User: How can a helical minibinder cover a surface where tyrosine rings and aliphatic side chains lie among charged and polar groups? The target is a cyclophilin-like domain-containing protein from Fusobacterium.

Target: MNLEKMFRKIYIILFSSFHFICKAVDIEESNMRIIEVIIKNEHYKVELEDNKSADIFLERLPLKIKVKELNGNEKYGIISKKIPSDRSYSGNIEVGDLMLYGDDCIVLFYKRFYTPYSYTKLGRVVEKDRLQKNISEADHNLEIIFTK

Starting binder: DEEESEEELERKERKYVRSQNRLYKAIAKFGGDQEKLLAIAAILDALNDEAEDDEDLDAIDAFLDAL

Predicted complex (target, then binder):
Amino acid sequence: MNLEKMFRKIYIILFSSFHFICKAVDIEESNMRIIEVIIKNEHYKVELEDNKSADIFLERLPLKIKVKELNGNEKYGIISKKIPSDRSYSGNIEVGDLMLYGDDCIVLFYKRFYTPYSYTKLGRVVEKDRLQKNISEADHNLEIIFTK
Amino acid sequence: DEEESEEELERKERKYVRSQNRLYKAIAKFGGDQEKLLAIAAILDALNDEAEDDEDLDAIDAFLDAL
């Protein structure tokens, strides 16, 4: 094999692999859908999940939900129009995780914990430290607004 | 465009709250056996999905208590 031909083949292989890796990373970053949630007059960015349930949720914005405190780690609110579930998420909950339990309960988690229950992930609050400082177990009743 | 009564909203809220209370009870009873906890959680979720009234929720609580 000619030495020049060998280096050309190696270069093409390395370039193709590098291009594919970079393209995959760029595609993932560019596909994030961002909405807002308003909590106690503070605006937060929410990265939406890429699933059918999140698509339906997005279609219904703006959406105002009355939420209640539970267990010092979540605010939950029942929605009047059901969203079909896509239960695929369980295990470690992160601060700012926005979930659907069943087909009618929107849940915003503001503390880490483990759950064996399956949720549909709708999205996640980006500014999780600011969320955790603003939202409190003492907030027994809040009105939160999701908007595009 | 369906609008639920306050009574129906409160029933759905109780259903969620009681489901979360069962979760913490199940973790306390079975947290040392992850495979068993996940199986029980799946059963509790399925039963909760089928529940129509507080009598059904009481039956789910009794089932968990009997384990």
């Amino acid at each position: 094999m000619n030495l020049e031909k060998m280096f050309r083949k190696i270069y093409i292989i390395l370039f193709s692999s590098f291009h594919f890796i970079c393209k995959a990373v760029d595609i993932e970053e560019s596909n994030m859908r961002i909405i807002e949630v308003i909590i106690k007059n503070e605006h937060y960015k929410v990265e939406l999940e890429d699933n059918k349930s999140a698509d339906i949720f997005l279609e219904r914005l703006p959406l105002k939900i009355k939420v209640k405190e539970l267990n010092g780690n979540e605010k939950y609110g029942i929605i009047s129009k059901k969203i079909p579930s896509d239960r695929s998420y369980s295990g470690n909950i992160e601060v700012g995780d926005l979930m659907l339990y069943g087909d009618d309960c929107i849940v915003l988690f503001y503390k880490r914990f483990y759950t064996p229950y399956s949720y549909t992930k709708l999205g996640r609050v980006v500014e999780k430290d600011r969320l955790q400082k603003n939202i409190s177990e003492a907030d027994h009743n809040l009105e939160i607004i999701f908007t595009k | 465009d369906e609008e639920e009564s306050e009574e129906e909203l409160e029933r759905k809220e109780r259903k969620y709250v009681r489901s979360q209370n069962r979760l913490y009870k199940a973790i306390a009873k079975f947290g040392g056996d992850q495979e068993k906890l996940l199986a029980i959680a799946a059963i509790l979720d399925a039963l909760n999905d089928e529940a129509e009234d507080d009598e059904d929720l009481d039956a789910i609580d009794a089932f968990l208590d009997a384990l």

Expert: It has to bury nonpolar surface while leaving polar groups with partners or access to water. Every structure and binding outcome here comes from prediction, and nothing is measured.

User: What does E4L do in the binder's N-terminal loop?

Expert: It comes out ahead in the prediction and is carried forward. Glu4 only grazes target Ile78 and Ser80, whereas leucine rests against Ser80, and binder Asp1 reaches target Lys81. A nonpolar side chain may settle more easily on this edge.

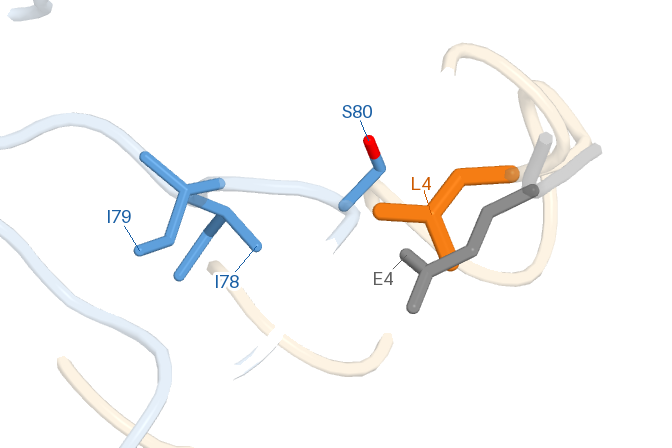
E4L near target Ile78 and Ser80, with the old side chain gray, the new one orange and target residues blue. Dashes in these pictures mark polar contacts in a single prediction; the text counts only contacts that most of the models share.

User: And L23V, in helix 1?

Expert: It is predicted to be tolerated, without gain, so leucine stays. The shorter valine still meets target Pro116 and Tyr117, which may explain the tie.

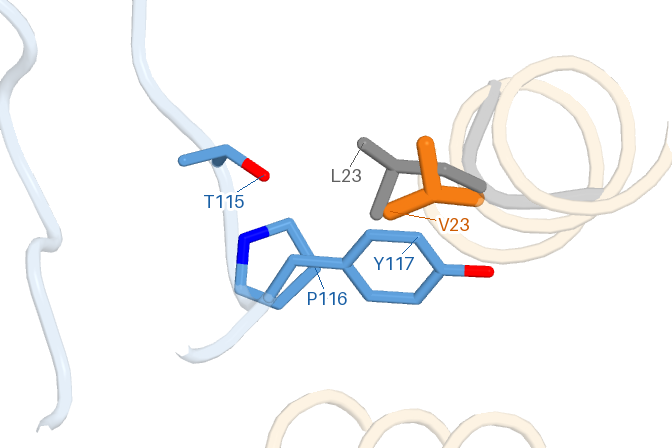
L23V beside target Thr115, Pro116 and Tyr117.

User: What about Y16I, in the same helix?

Expert: Predicted affinity decreases sharply. Binder Tyr16 lies against target Leu70, Tyr76, Tyr101, Cys105 and Val107, and hydrogen-bonds to Glu74. Isoleucine keeps only Tyr76 and Cys105, probably leaving this pocket on the target's strands underfilled.

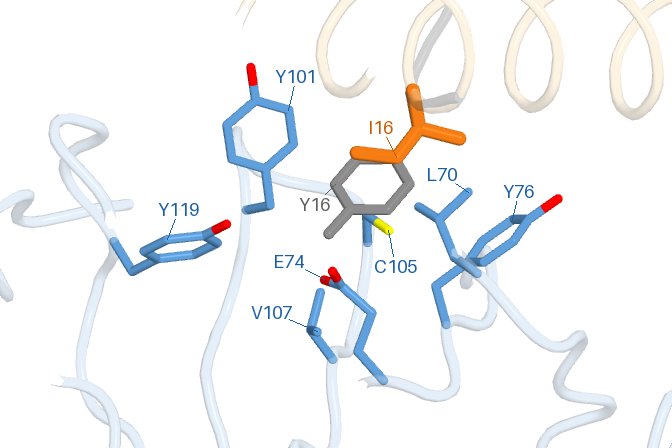
Y16I among target Leu70, Glu74, Tyr76, Tyr101 and Cys105.

User: How does L23E fare?

Expert: It is predicted to be advantageous and joins E4L in the best design so far. Glutamate keeps leucine's contacts with target Pro116 and Tyr117, adding a hydrogen bond to Thr115 and a backbone hydrogen bond with Tyr117. Its carbon stem and polar tip seem to suit both aspects of this target loop.

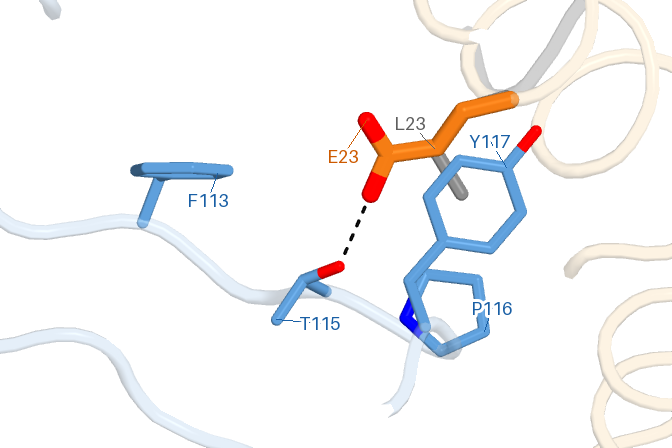
L23E beside target Thr115, Pro116 and Tyr117.

User: What happens when E13R reverses a charge in helix 1?

Expert: The prediction hardly moves, and glutamate stays. A salt bridge to target Lys68 gives way to neighbouring positive charges, but packing against Lys68 and Tyr76 persists. The bridge apparently contributes little.

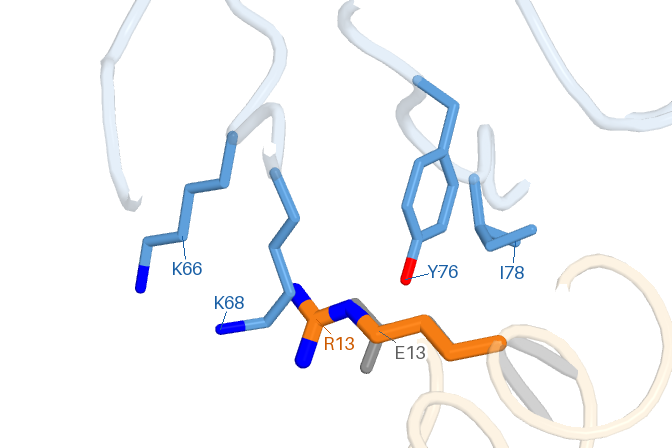
E13R near target Lys68 and Tyr76.

User: And Y16T?

Expert: This design comes out far behind in the prediction. Threonine touches target Ile78 and Cys105 but loses the ring's other partners. New contacts from further along helix 1 to target Phe113 evidently fail to compensate.

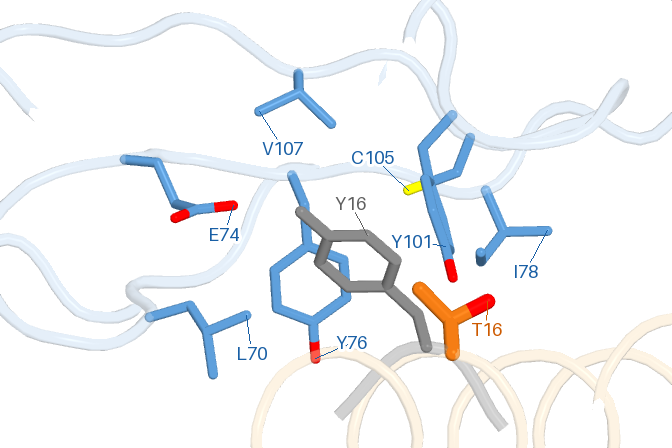
Y16T among target Tyr76, Ile78, Tyr101 and Cys105.

User: What does Q34S do in helix 2?

Expert: Predicted affinity is about the same, and the substitution is set aside. Glutamine hydrogen-bonds to target Tyr114, while serine finds no lasting partner, suggesting that this bond is dispensable.

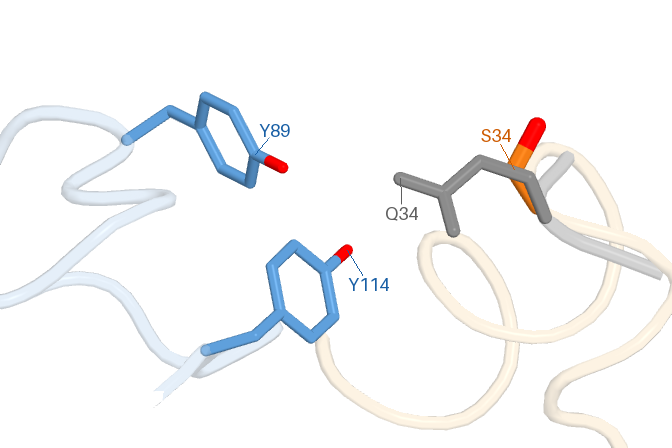
Q34S with target Tyr89 and Tyr114.

User: What about A41L, further along that helix?

Expert: It is predicted to be damaging. Both side chains meet target Pro116 and Tyr117, but the surrounding hydrogen bonds rearrange: some form, while binder Glu23 loses its backbone bond with target Tyr117 and binder Tyr24 trades target Asn73 for Asn71. The extra bulk may disturb a close fit.

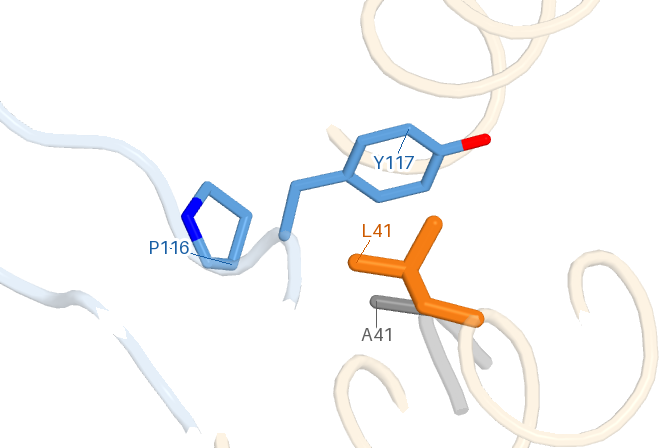
A41L against target Pro116 and Tyr117.

User: And E2N, near the binder's N-terminus?

Expert: It comes out level in the prediction and is not kept. Glu2 has a backbone hydrogen bond with target Ser80, whereas asparagine has no persistent contact. A bond at a probably mobile chain end may be worth little.

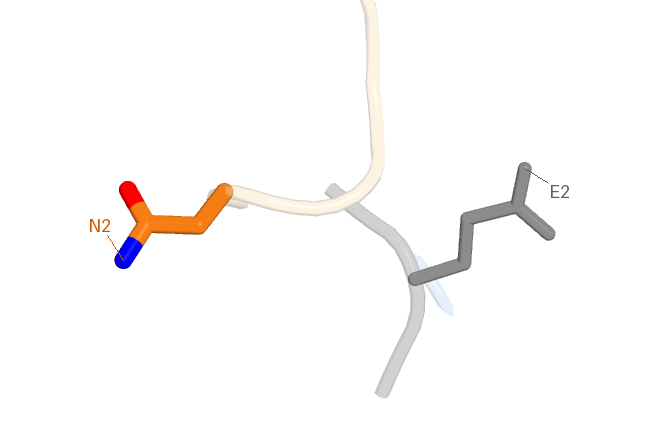
E2N, with no target residue near enough to be drawn.

User: How does Y16F compare?

Expert: It is predicted to be tolerated, though tyrosine stays. Phenylalanine loses the hydrogen bond to target Glu74 yet still touches Leu70, Tyr76, Tyr101, Cys105 and Val107. Since only the hydroxyl is removed, the ring appears to do most of the work.

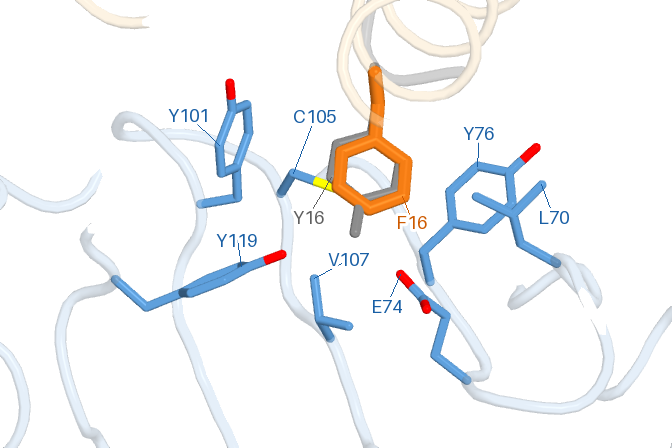
Y16F among target Leu70, Glu74, Tyr76, Tyr101 and Val107.

User: What does L44I change in helix 2?

Expert: Predicted affinity holds steady, so leucine remains. Isoleucine reaches target Tyr117 where leucine has no stable contact, but the added touch brings no evident benefit.

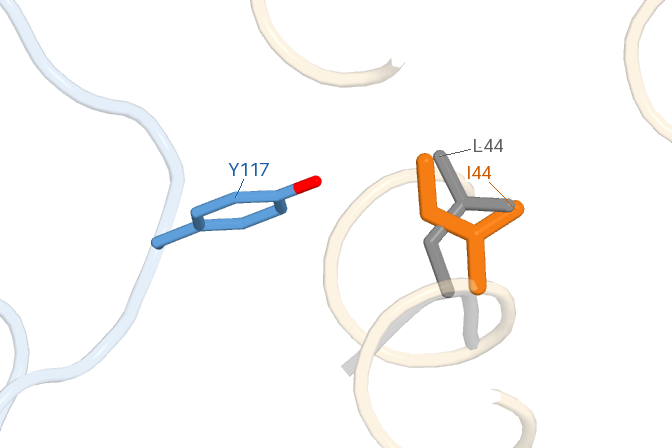
L44I beside target Tyr117.

User: And D49E, in the same helix?

Expert: The prediction puts it level with the best design so far, which keeps aspartate. Either acid forms a salt bridge with target Arg87, whose flexible side chain probably accommodates the difference in length.

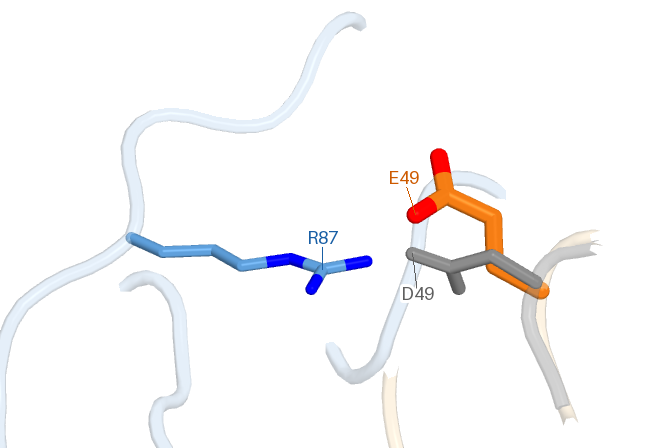
D49E beside target Arg87.

User: What about Y16K?

Expert: It is predicted to be severely damaging. The binder can no longer be placed reliably on the target, so lysine's contacts are unknown. A plausible cause is the loss of the ring's packing, combined with the cost of putting a charge in a largely nonpolar pocket.

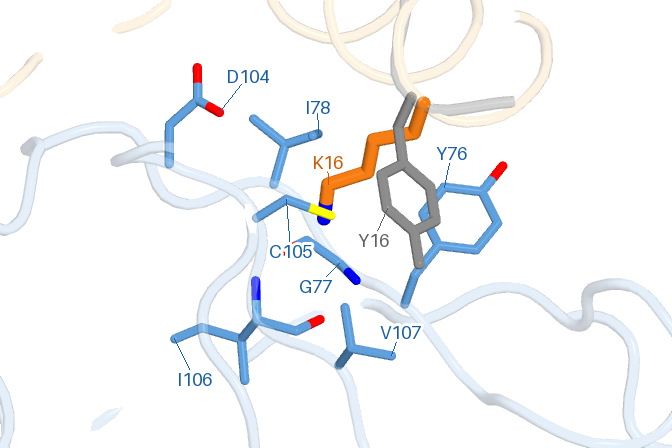
Y16K overlaid on the earlier design's pose, near target Tyr76, Asp104 and Cys105.

User: How does E13M fare?

Expert: It is neutral in the prediction and is not adopted. Methionine cannot form glutamate's salt bridge but still lies against target Lys68 and Tyr76, again suggesting that charge matters little here.

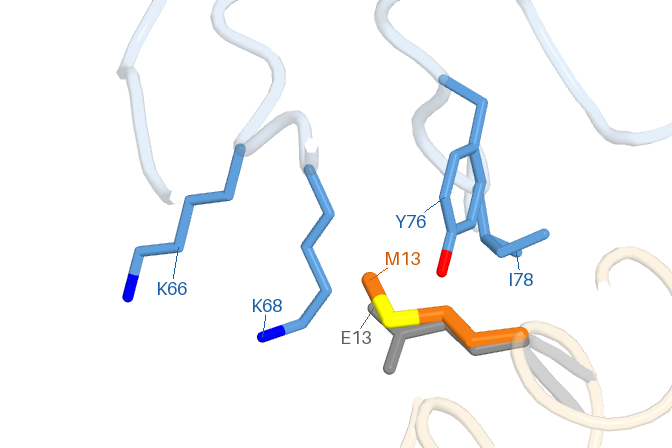
E13M near target Lys68 and Tyr76.

User: What does D45Q do in helix 2?

Expert: Predicted affinity increases, and the substitution is carried forward. Aspartate forms a salt bridge with target Arg87, hydrogen-bonds to Tyr101 and touches Tyr117. Glutamine gives up those polar links, packs against Tyr101, Tyr117 and Ser118, and hydrogen-bonds to the Ser118 backbone. The longer, neutral amide may fit this loop more closely and cost less to withdraw from water.

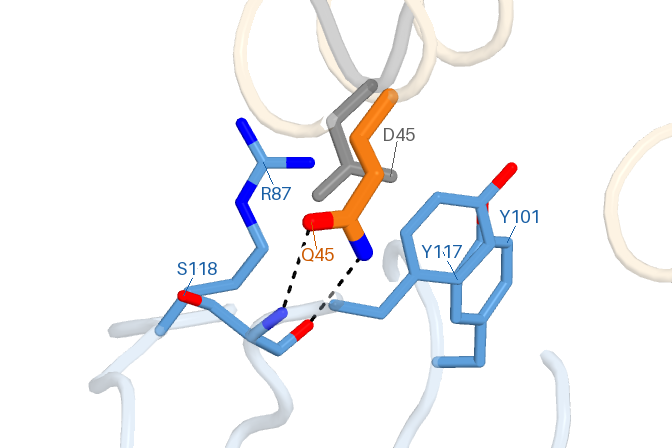
D45Q among target Arg87, Tyr101, Tyr117 and Ser118.

User: And L37F, also in helix 2?

Expert: This design comes out behind in the prediction. Phenylalanine keeps leucine's contact with target Pro116 and adds Tyr114, but binder Ile27 leaves Pro116 and binder Gln34 loses a hydrogen bond to target Tyr89. The larger ring may crowd its neighbours.

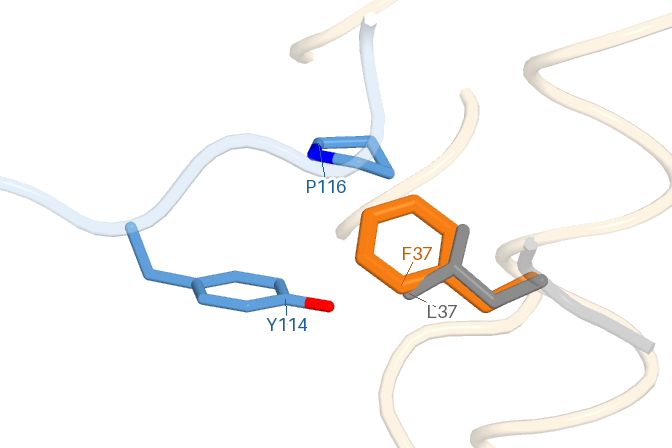
L37F beside target Tyr114 and Pro116.

User: What about E13Q?

Expert: It is predicted to be tolerated, with no advantage, so glutamate stays. Glutamine loses target Lys68 altogether but keeps Tyr76, the contact shared by every side chain tried here.

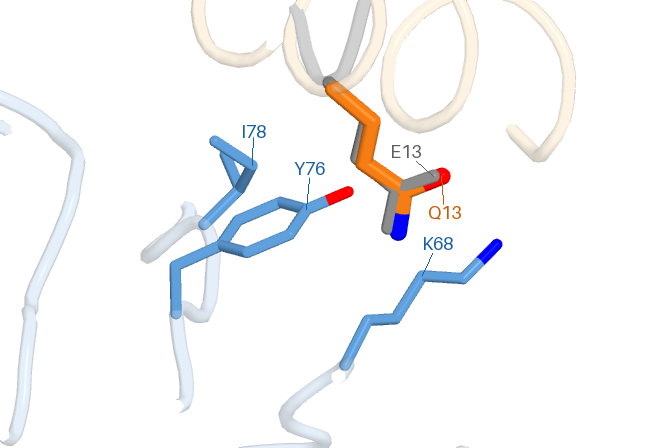
E13Q near target Lys68, Tyr76 and Ile78.

User: Which design is best overall?

Expert: The one combining E4L, L23E and D45Q, which comes out far ahead of the start in the prediction and has a confidently modelled interface.

Final binder: DEELSEEELERKERKYVRSQNREYKAIAKFGGDQEKLLAIAAILQALNDEAEDDEDLDAIDAFLDAL

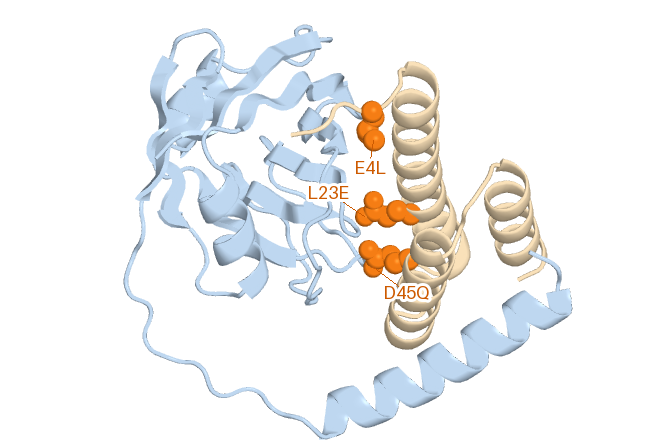
The final complex, with the target pale blue, the binder pale orange and the side chains from E4L, L23E and D45Q as orange spheres.

User: What does this target want from a binder?

Expert: Above all, the predictions favor an aromatic ring at binder position 16, either tyrosine or phenylalanine, in the pocket around target Leu70, Tyr76 and Tyr101. Along the target loop from Thr115 to Ser118, they favor side chains that both pack and hydrogen-bond, namely binder Glu23 and Gln45. Leucine is preferred to glutamate at binder position 4, beside target Ser80.

Binder position 13 accepts either charge or none, and the substitutions tried at 2, 34, 44 and 49 make little predicted difference. What the predictions disfavor is isoleucine, threonine or lysine in place of the ring at 16, and added bulk at binder Leu37 or Ala41, where helix 2 lies against target Pro116.